Refining a nanobody against a 4-fold beta flower protein

Our starting design is a 122-residue nanobody that sets its three binding loops, CDR1 to CDR3, against a patch of strands and loops on the 4-fold beta flower protein of the Burkholderia cepacia complex. Every structure and outcome here is a computed estimate, and none has been measured.

Target: MLALYQKNGAVYAWLDETSGRILDLRGKNLAFVDGDSVYGWNGRHIGWWQDGHIRDQNGAVAMFTDAASNLGVVAPVKAVRPVQPIKSIAPIRPVKSVKPIRPVRQLSWAAKMPF

Starting design: QVQLVESGGGLVQAGGSLRLSCAASGLTSSNYGFGWFRQAPGKEREFVAAINFLGLPKYADSVKGRFTISRDNSKNTQYLQMNSLKPEDTAVYYCAANKYTISTSASEVEYWGQGTQVTVSS

This is the structural model for those sequences.
């Protein structure tokens, strides 16, 4: 799985490239990626996937991968990765909410994690 | 119905370049991984390159540094730029698609194109 690093350089979550799921450090389902968008398992649109990173609904950087580009912020030193968890069973994907208009990209870190 | 259509194959001299294209229809390309496999006469179909739904590439060792895979989701198209071609690159090249990520195993591929011939003369 691909590590999602937060502002302080610690791994916040894991992105499962085989299912499009985002999992917490214990392997529990947090969100999923669908196209350029991130949804919660309640079907709500909660963020944007672009250029190897995730932005919140304000267009600020929430978390990034090793493949990230175009962050517009200074990336931290990455902490040592934790052991990857055993993945929980994938839920059935919900009906997704209407996708909002993509915000203007911000040159800042998100004030809070979108999930 | 899903269709994958390759183009850009042909005859080229060793050391030359070709760019393959694969146009997809009948799928939401942003949720799919795309890739290329190739098959020389008398050989099994082998993995060449893939790019997953997140835009992350993977390459066979034999093509690393020479081939570059890319995608344009707005055109439902993926590309394979092949540089420094060698006679051993001669094969039929097949476009492949899977939900999310392409396996290096041909048996796990969901959708195939018809193939395009690449011939590299010495």
């Amino acid at each position: 799985m691909l590590a999602l690093y937060q502002k302080n350089g610690a791994v916040y979550a894991w992105l499962d490239e085989t299912s499009g799921r985002i999992l917490d450090l214990r392997g529990k389902n947090l969100a999923f990626v669908d196209g350029d968008s991130v949804y919660g398992w309640n079907g709500r649109h909660i963020g944007w996937w672009q250029d190897g990173h995730i932005r919140d609904q304000n267009g600020a950087v929430a978390m990034f991968t090793d493949a990230a580009s175009n962050l517009g912020v200074v990336a931290p030193v990455k902490a040592v990765r934790p052991v990857q968890p055993i993945k929980s069973i994938a839920p059935i994907r919900p009906v997704k909410s209407v996708k909002p208009i993509r915000p203007v990209r911000q040159l800042s870190w998100a004030a809070k994690m979108p999930f | 119905q899903v269709q994958l259509v390759e183009s850009g194959g042909g005859l080229v001299q060793a050391g030359g370049s070709l760019r393959l294209s694969c146009a997809a229809s009948g799928l939401t390309s942003s949720n799919y991984g795309f890739g290329w496999f190739r098959q020389a006469p008398g050989k099994e179909r082998e993995f060449v390159a893939a790019i997953n739904f997140l835009g992350l590439p993977k390459y066979a060792d034999s093509v690393k540094g020479r081939f570059t895979i890319s995608r344009d989701n707005s055109k439902n198209t993926q590309y394979l730029q092949m540089n420094s071609l060698k006679p051993e690159d001669t094969a039929v090249y097949y476009c492949a698609a899977n939900k999310y990520t392409i396996s290096t195993s041909a048996s796990e591929v969901e959708y195939w194109g018809q193939g395009t011939q690449v011939t590299v003369s010495s």

Numbering runs sequentially along each chain rather than by an antibody scheme. In CDR1, Asn31 hydrogen-bonds to the target's Asp34 and Gly35 backbone. In CDR2, Asn52 hydrogen-bonds to target Glu17, Phe53 rests on target Glu17, Gly20 and Val33, and Leu54 lies against target Leu15 and Trp49. In CDR3, Tyr100 covers the target's Thr18, Ser19, Gly20 and Arg93, hydrogen-bonding to that arginine, while Thr101 bonds to the backbone of target Glu17. Each round makes swaps in the parent, meaning the best design so far.

Round 1. Problem: The S30A, F53S variant is predicted to bind better than the parent. Agree or disagree? Solution: Disagree; it is about equal, so the parent stays. Ser53 gives up the ring's contacts with target Glu17, Gly20 and Val33, Thr101 loses its hydrogen bond, and position 30 still only grazes the surface. New contacts may compensate: Asn31 bonds to target Arg93, and Leu54 reaches target Glu17.

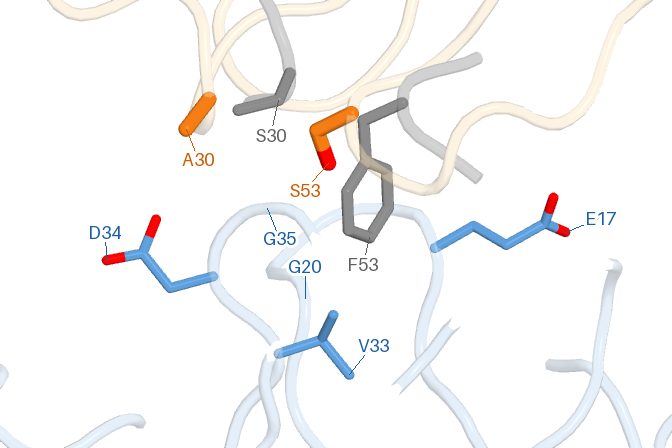
S30A and F53S, with old side chains gray, new ones orange, and target Glu17, Gly20, Val33, Asp34 and Gly35 blue. Each close-up shows one of several predicted models, with close polar atoms joined by dashes; the description keeps to bonds found in a majority of the models.

Round 2. Problem: Would we expect the N52K, L54F variant to bind more weakly than the parent, or more strongly? Solution: Far more weakly, by prediction. The parent's bond to target Glu17 and its packing on target Leu15 and Trp49 are altered together, and no reliable pose emerges. Lysine might seem a natural partner for glutamate, but we cannot judge it apart from the bulkier phenylalanine.

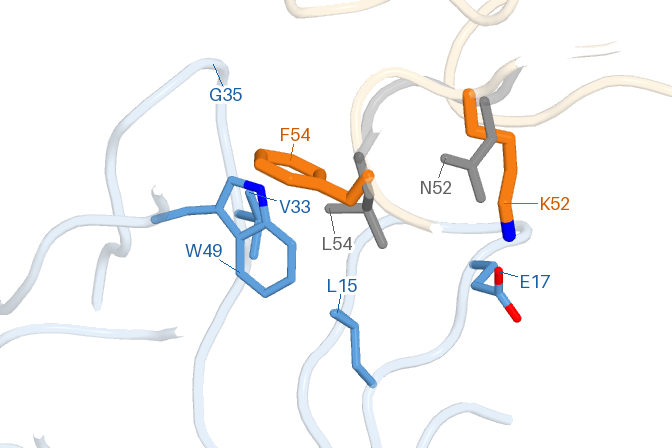
N52K and L54F laid onto the parent's pose, near target Leu15, Glu17 and Trp49.

Round 3. Problem: Could you say whether, after L54A and Y100G, the modelled binder attaches better than before? Solution: No, it is predicted to attach much less well. Both swaps strip away side chains that cover the target, at its Leu15 and Trp49 and along its Thr18 loop. That lost surface plausibly explains why the variant cannot be placed with confidence.

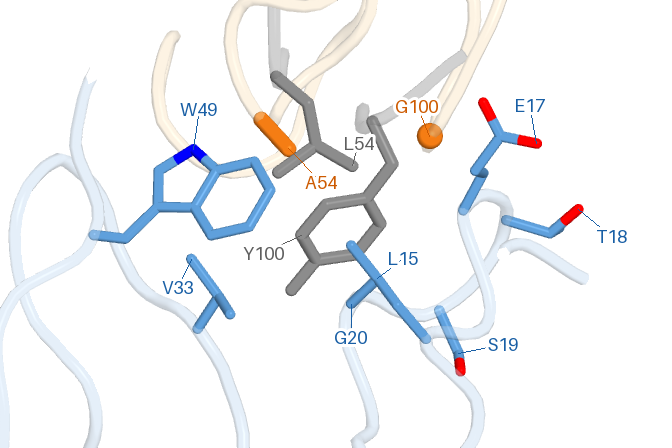
L54A and Y100G beside target Leu15, Thr18, Ser19, Gly20 and Trp49.

Round 4. Problem: May I ask whether the L54R variant is predicted to bind less or more avidly than the parent? Solution: Far less avidly, and this time one swap is responsible. Leucine offers the target's Leu15 and Trp49 a compact hydrocarbon surface. Arginine is long, charged and costly to shield from water, a likely mismatch, although its pose is too uncertain to inspect.

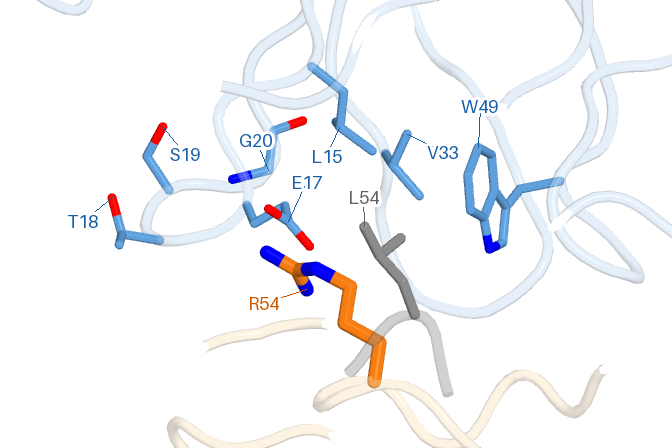
L54R with target Leu15, Glu17, Val33 and Trp49.

Round 5. Problem: True or false: the Y100Q, T101Y variant is computed to bind less tightly than the parent. Solution: True. Gln100 trades tyrosine's broad packing and its bond to target Arg93 for a bond to the backbone of target Thr18. Tyr101 leans on that same threonine but loses the bond to the target's Glu17 backbone, and the CDR2 contacts shift. A ring one position along apparently cannot make up for these losses.

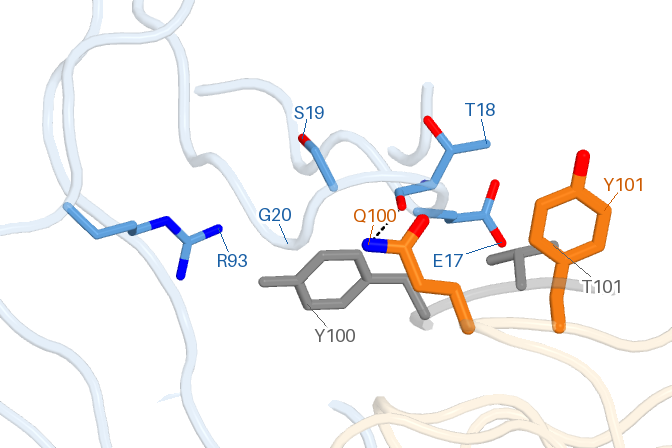
Y100Q and T101Y beside target Glu17, Thr18, Ser19, Gly20 and Arg93.

Round 6. Problem: Here is a claim: N52D with Y100L makes a better predicted binder than the parent. Do you agree? Solution: Disagree; it fares far worse. Without a trustworthy pose, we reason from chemistry. Aspartate would put a negative charge beside target Glu17, and the leucine side chain cannot hydrogen-bond to target Arg93. Either could do harm.

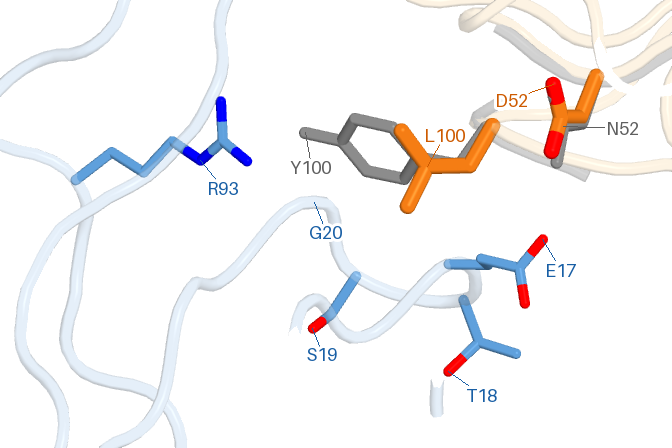
N52D and Y100L overlaid on the parent's pose, with target Glu17, Thr18 and Arg93.

Round 7. Problem: Would the F53Y, T101G variant come out weaker than the parent, or stronger? Solution: Weaker, the prediction says, and its placement is uncertain. Tyrosine adds a hydroxyl where Phe53 meets target Glu17, Gly20 and Val33, while glycine removes the side chain of a residue bonded to the target's Glu17 backbone. A poorly accommodated hydroxyl or a looser CDR3 might be the cause.

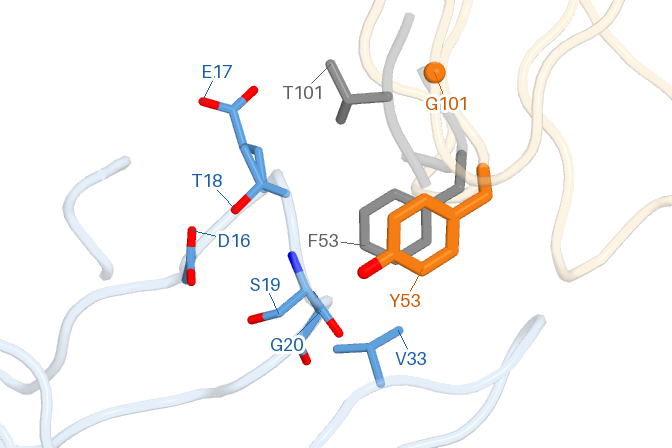
F53Y and T101G near target Glu17, Thr18, Gly20 and Val33.

Round 8. Problem: Can you say whether E108R is expected to improve attachment? Solution: No, it should attach about as before, and the swap is not kept. Neither glutamate nor arginine at this CDR3 position makes lasting contact with the target, which is probably why even a charge reversal passes unnoticed.

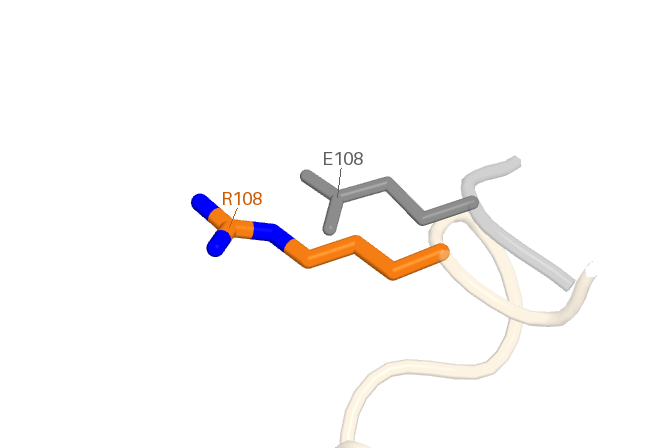
E108R, with no target residue close enough to draw.

Round 9. Problem: Tell me, does the N52M, L54F variant bind less or more avidly than the parent in the prediction? Solution: Much less avidly, with no dependable pose. Methionine lacks the amide that bonds to target Glu17, and phenylalanine may fit poorly against target Leu15 and Trp49. L54F also appears in round 2, but both times position 52 changes with it.

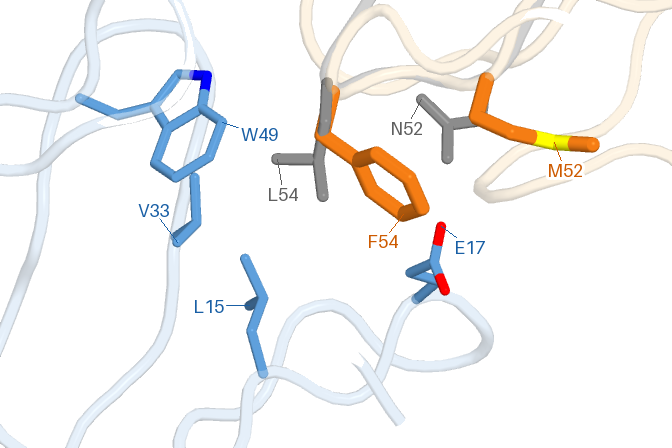
N52M and L54F laid onto the parent's pose, beside target Leu15, Glu17, Val33 and Trp49.

Round 10. Problem: True or false: the F53T, L54F variant is expected to bind less tightly than the parent. Solution: True, by a wide margin. Both residues that pack against the target from its Val33 to its Trp49 are replaced, and the pose becomes doubtful. Since round 1 tolerates a small polar residue at 53, suspicion falls on Phe54, without proof.

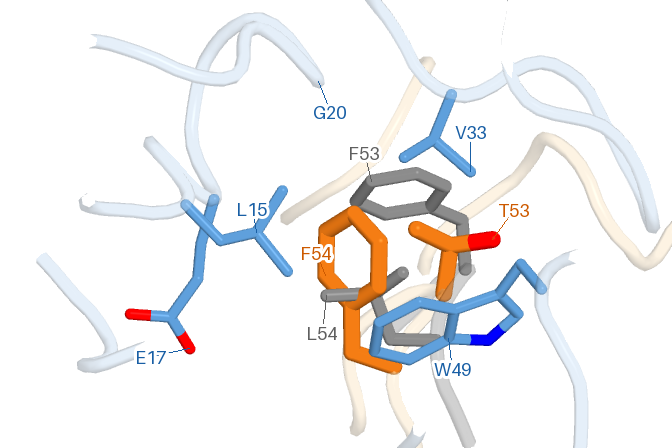
F53T and L54F with target Leu15, Glu17, Gly20, Val33 and Trp49.

Round 11. Problem: Suppose I claim that L54R with Y100V improves on the parent. Agree or disagree? Solution: Disagree; predicted binding is far worse, and no clear pose forms. L54R is already very damaging alone. Valine lacks tyrosine's reach toward target Arg93, but any added cost cannot be separated out.

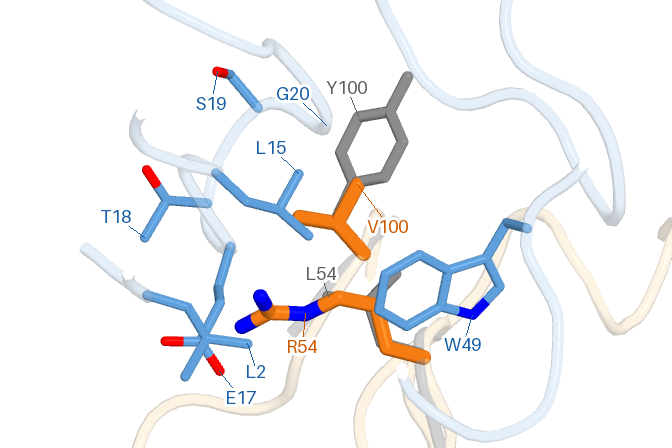
L54R and Y100V on the parent's pose, near target Leu15, Thr18, Ser19 and Trp49.

Round 12. Problem: Would S30T with L54Y make computed binding weaker or stronger? Solution: Much weaker, most likely. Ser30 only brushes target Gly35, whereas Leu54 sits against target Leu15 and Trp49. The large tyrosine ring is therefore the likelier culprit, though the variant gives no reliable contacts to check.

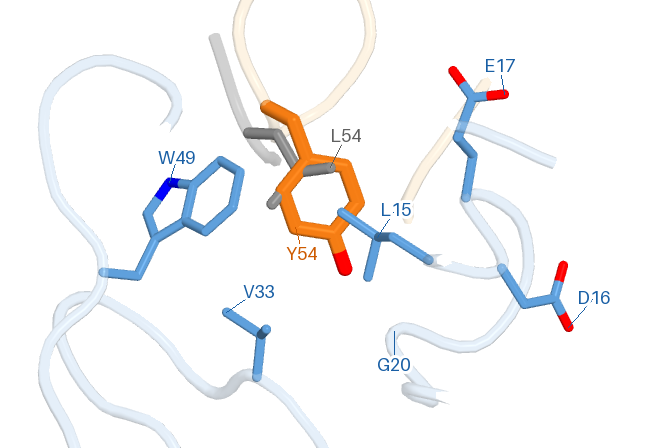
L54Y beside target Leu15, Glu17, Val33 and Trp49.

Round 13. Problem: Could you tell me whether the binder attaches better after L56H and Y100K? Solution: No, it is predicted to attach far less well, in no definite pose. In the parent, Leu56 lightly touches target Leu2, Glu17 and Ala67. Lys100 would replace an aromatic partner of target Arg93 with a like charge, a plausible penalty, though histidine may contribute too.

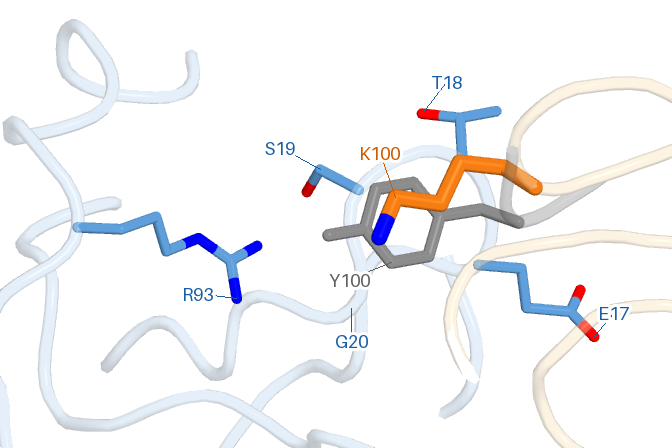
Y100K with target Glu17, Thr18, Ser19, Gly20 and Arg93.

Round 14. Problem: May I ask whether the L54P, T104G variant is modelled as binding less or more avidly than the parent? Solution: More avidly, and it becomes the new parent. Pro54 keeps the contact with target Trp49 and exchanges target Leu15 for Leu2. CDR1 gains too: Thr28 meets target Gly35, Ser30 bonds to that glycine's backbone, and the Ser30 backbone bonds to target Trp49. Compact, rigid proline may seat the loops better. Position 104 makes no steady contact before or after, but glycine could help indirectly.

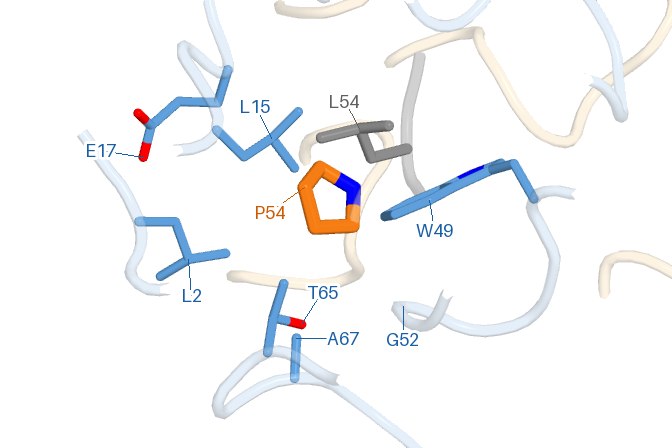
L54P among target Leu2, Leu15, Glu17 and Trp49.

Round 15. Problem: True or false: the N31G variant is predicted to bind less tightly than this parent. Solution: False; the prediction is tighter binding, and the swap is carried forward. Asn31 by now simply rests against target Gly35, whereas Gly31 forms a backbone-to-backbone hydrogen bond with it. Thr28 also reaches target Asp36, and framework Asn73 bonds to target Asp51. Removing the side chain seems to let the chains draw closer.

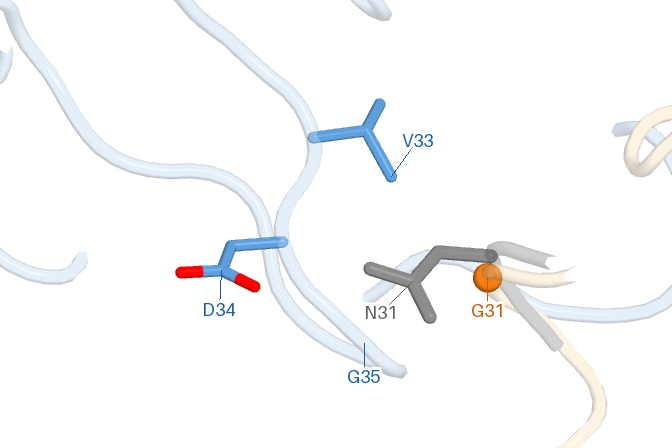
N31G beside target Val33, Asp34 and Gly35.

Round 16. Problem: The claim is that F34Y gives a better predicted binder than the parent. Agree or disagree? Solution: Disagree; the two are about equal, and the parent stands. The binder's residue 34 has no persistent target contact with either ring, so the added hydroxyl presumably has little to offer.

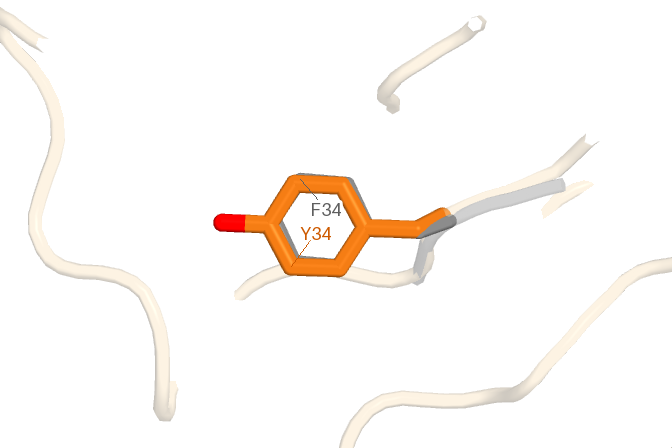
F34Y, with no target residue near enough to appear.

Round 17. Problem: Would the L56G variant be expected to bind more weakly than the parent, or more strongly? Solution: Far more weakly. Leu56, a marginal contact at the start, lies against target Leu2 and Ala67 in the present parent. With glycine, no convincing pose remains. Lost hydrophobic contact, a more flexible CDR2, or both could account for it.

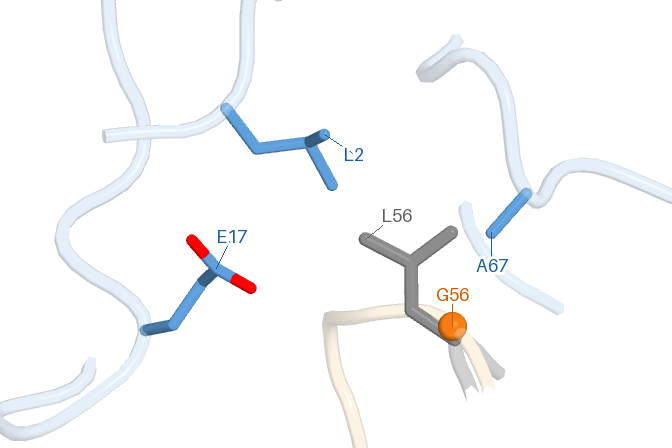
L56G laid onto the parent's pose, near target Leu2, Glu17 and Ala67.

Round 18. Problem: Could you say whether the binder attaches better after S30D and L56I? Solution: Yes, it is predicted to, and both swaps pass into the parent. Asp30 loses serine's bond to target Gly35, keeps the backbone bond to target Trp49 and rests against target Asp36. Ile56 retains target Leu2 but not Ala67, and Phe53 picks up target Gly20. These contacts do not readily explain the gain, especially with two aspartates side by side.

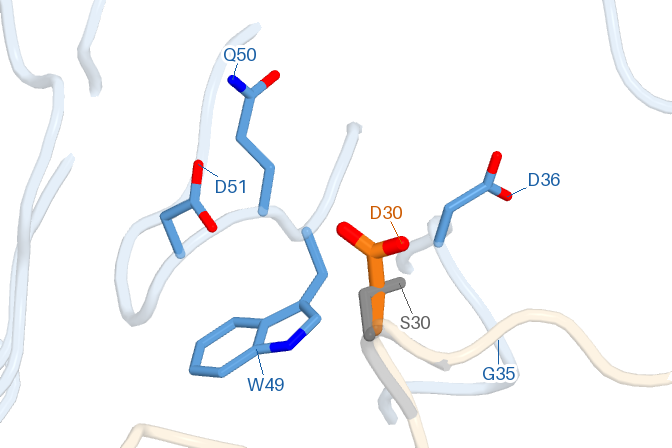
S30D with target Gly35, Asp36, Trp49, Gln50 and Asp51.

Round 19. Problem: Tell me, is the D30S, P54L variant computed to bind less or more avidly than the parent? Solution: Far less avidly, so the parent stays. Both swaps restore starting residues, replacing those that touch target Asp36, Trp49 and Leu2, and the pose turns unreliable. Ser30 works well beside proline in rounds 14 and 15, so losing Pro54 is the likelier cause.

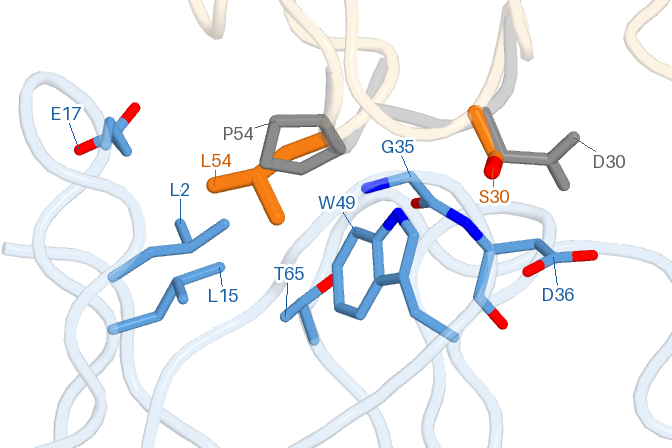
D30S and P54L overlaid on the parent's pose, with target Leu2, Gly35, Asp36 and Trp49.

The best design overall comes from round 18. It carries S30D, N31G, L54P, L56I and T104G, and is predicted to bind far better than the start, with a confidently modelled interface.

Final design: QVQLVESGGGLVQAGGSLRLSCAASGLTSDGYGFGWFRQAPGKEREFVAAINFPGIPKYADSVKGRFTISRDNSKNTQYLQMNSLKPEDTAVYYCAANKYTISGSASEVEYWGQGTQVTVSS

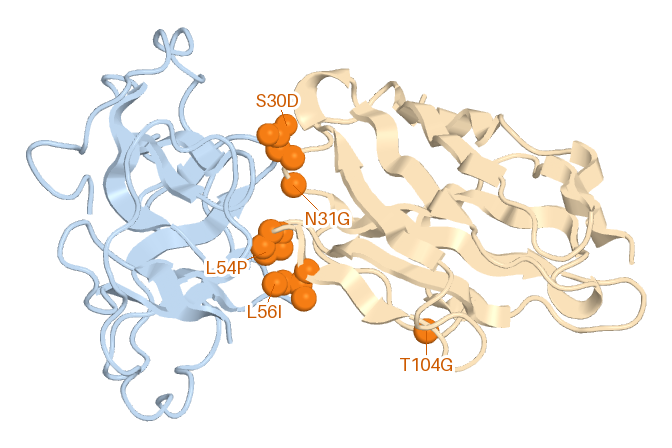
The final complex, with the target pale blue, the binder pale orange and the side chains that differ from the start as orange spheres.

What, then, does this target want? In CDR2, the predictions favor compact nonpolar side chains: proline at 54 against target Leu2 and Trp49, and isoleucine or leucine at 56 against that same leucine. Asn52 supplies a neutral hydrogen-bond donor for target Glu17. Phe53 ends up spanning target Leu15, Glu17, Gly20, Val33 and Trp49, although the starting design tolerates serine there alongside S30A.

In CDR1, they favor close backbone contact, with glycine at 31 bonding to target Gly35, the backbone of Asp30 bonding to target Trp49, and Thr28 resting on target Gly35 and Asp36. Framework Asn73 adds a bond to target Asp51. In CDR3, they favor keeping Tyr100, which covers the target's Thr18 to Gly20 and hydrogen-bonds to its Arg93 and Val33 backbone. Beside it, Thr101 touches target Thr18, and Lys99 forms a salt bridge with target Asp34 despite lying near target Arg93.

The clearest things to avoid are arginine at 54 and glycine at 56, each very costly to predicted binding on its own. Aromatic rings at 54 and replacements of Asn52 or Tyr100 also fare poorly every time, though only paired swaps test them. Away from the contact surface, the swaps tried at binder positions 34 and 108 make little predicted difference.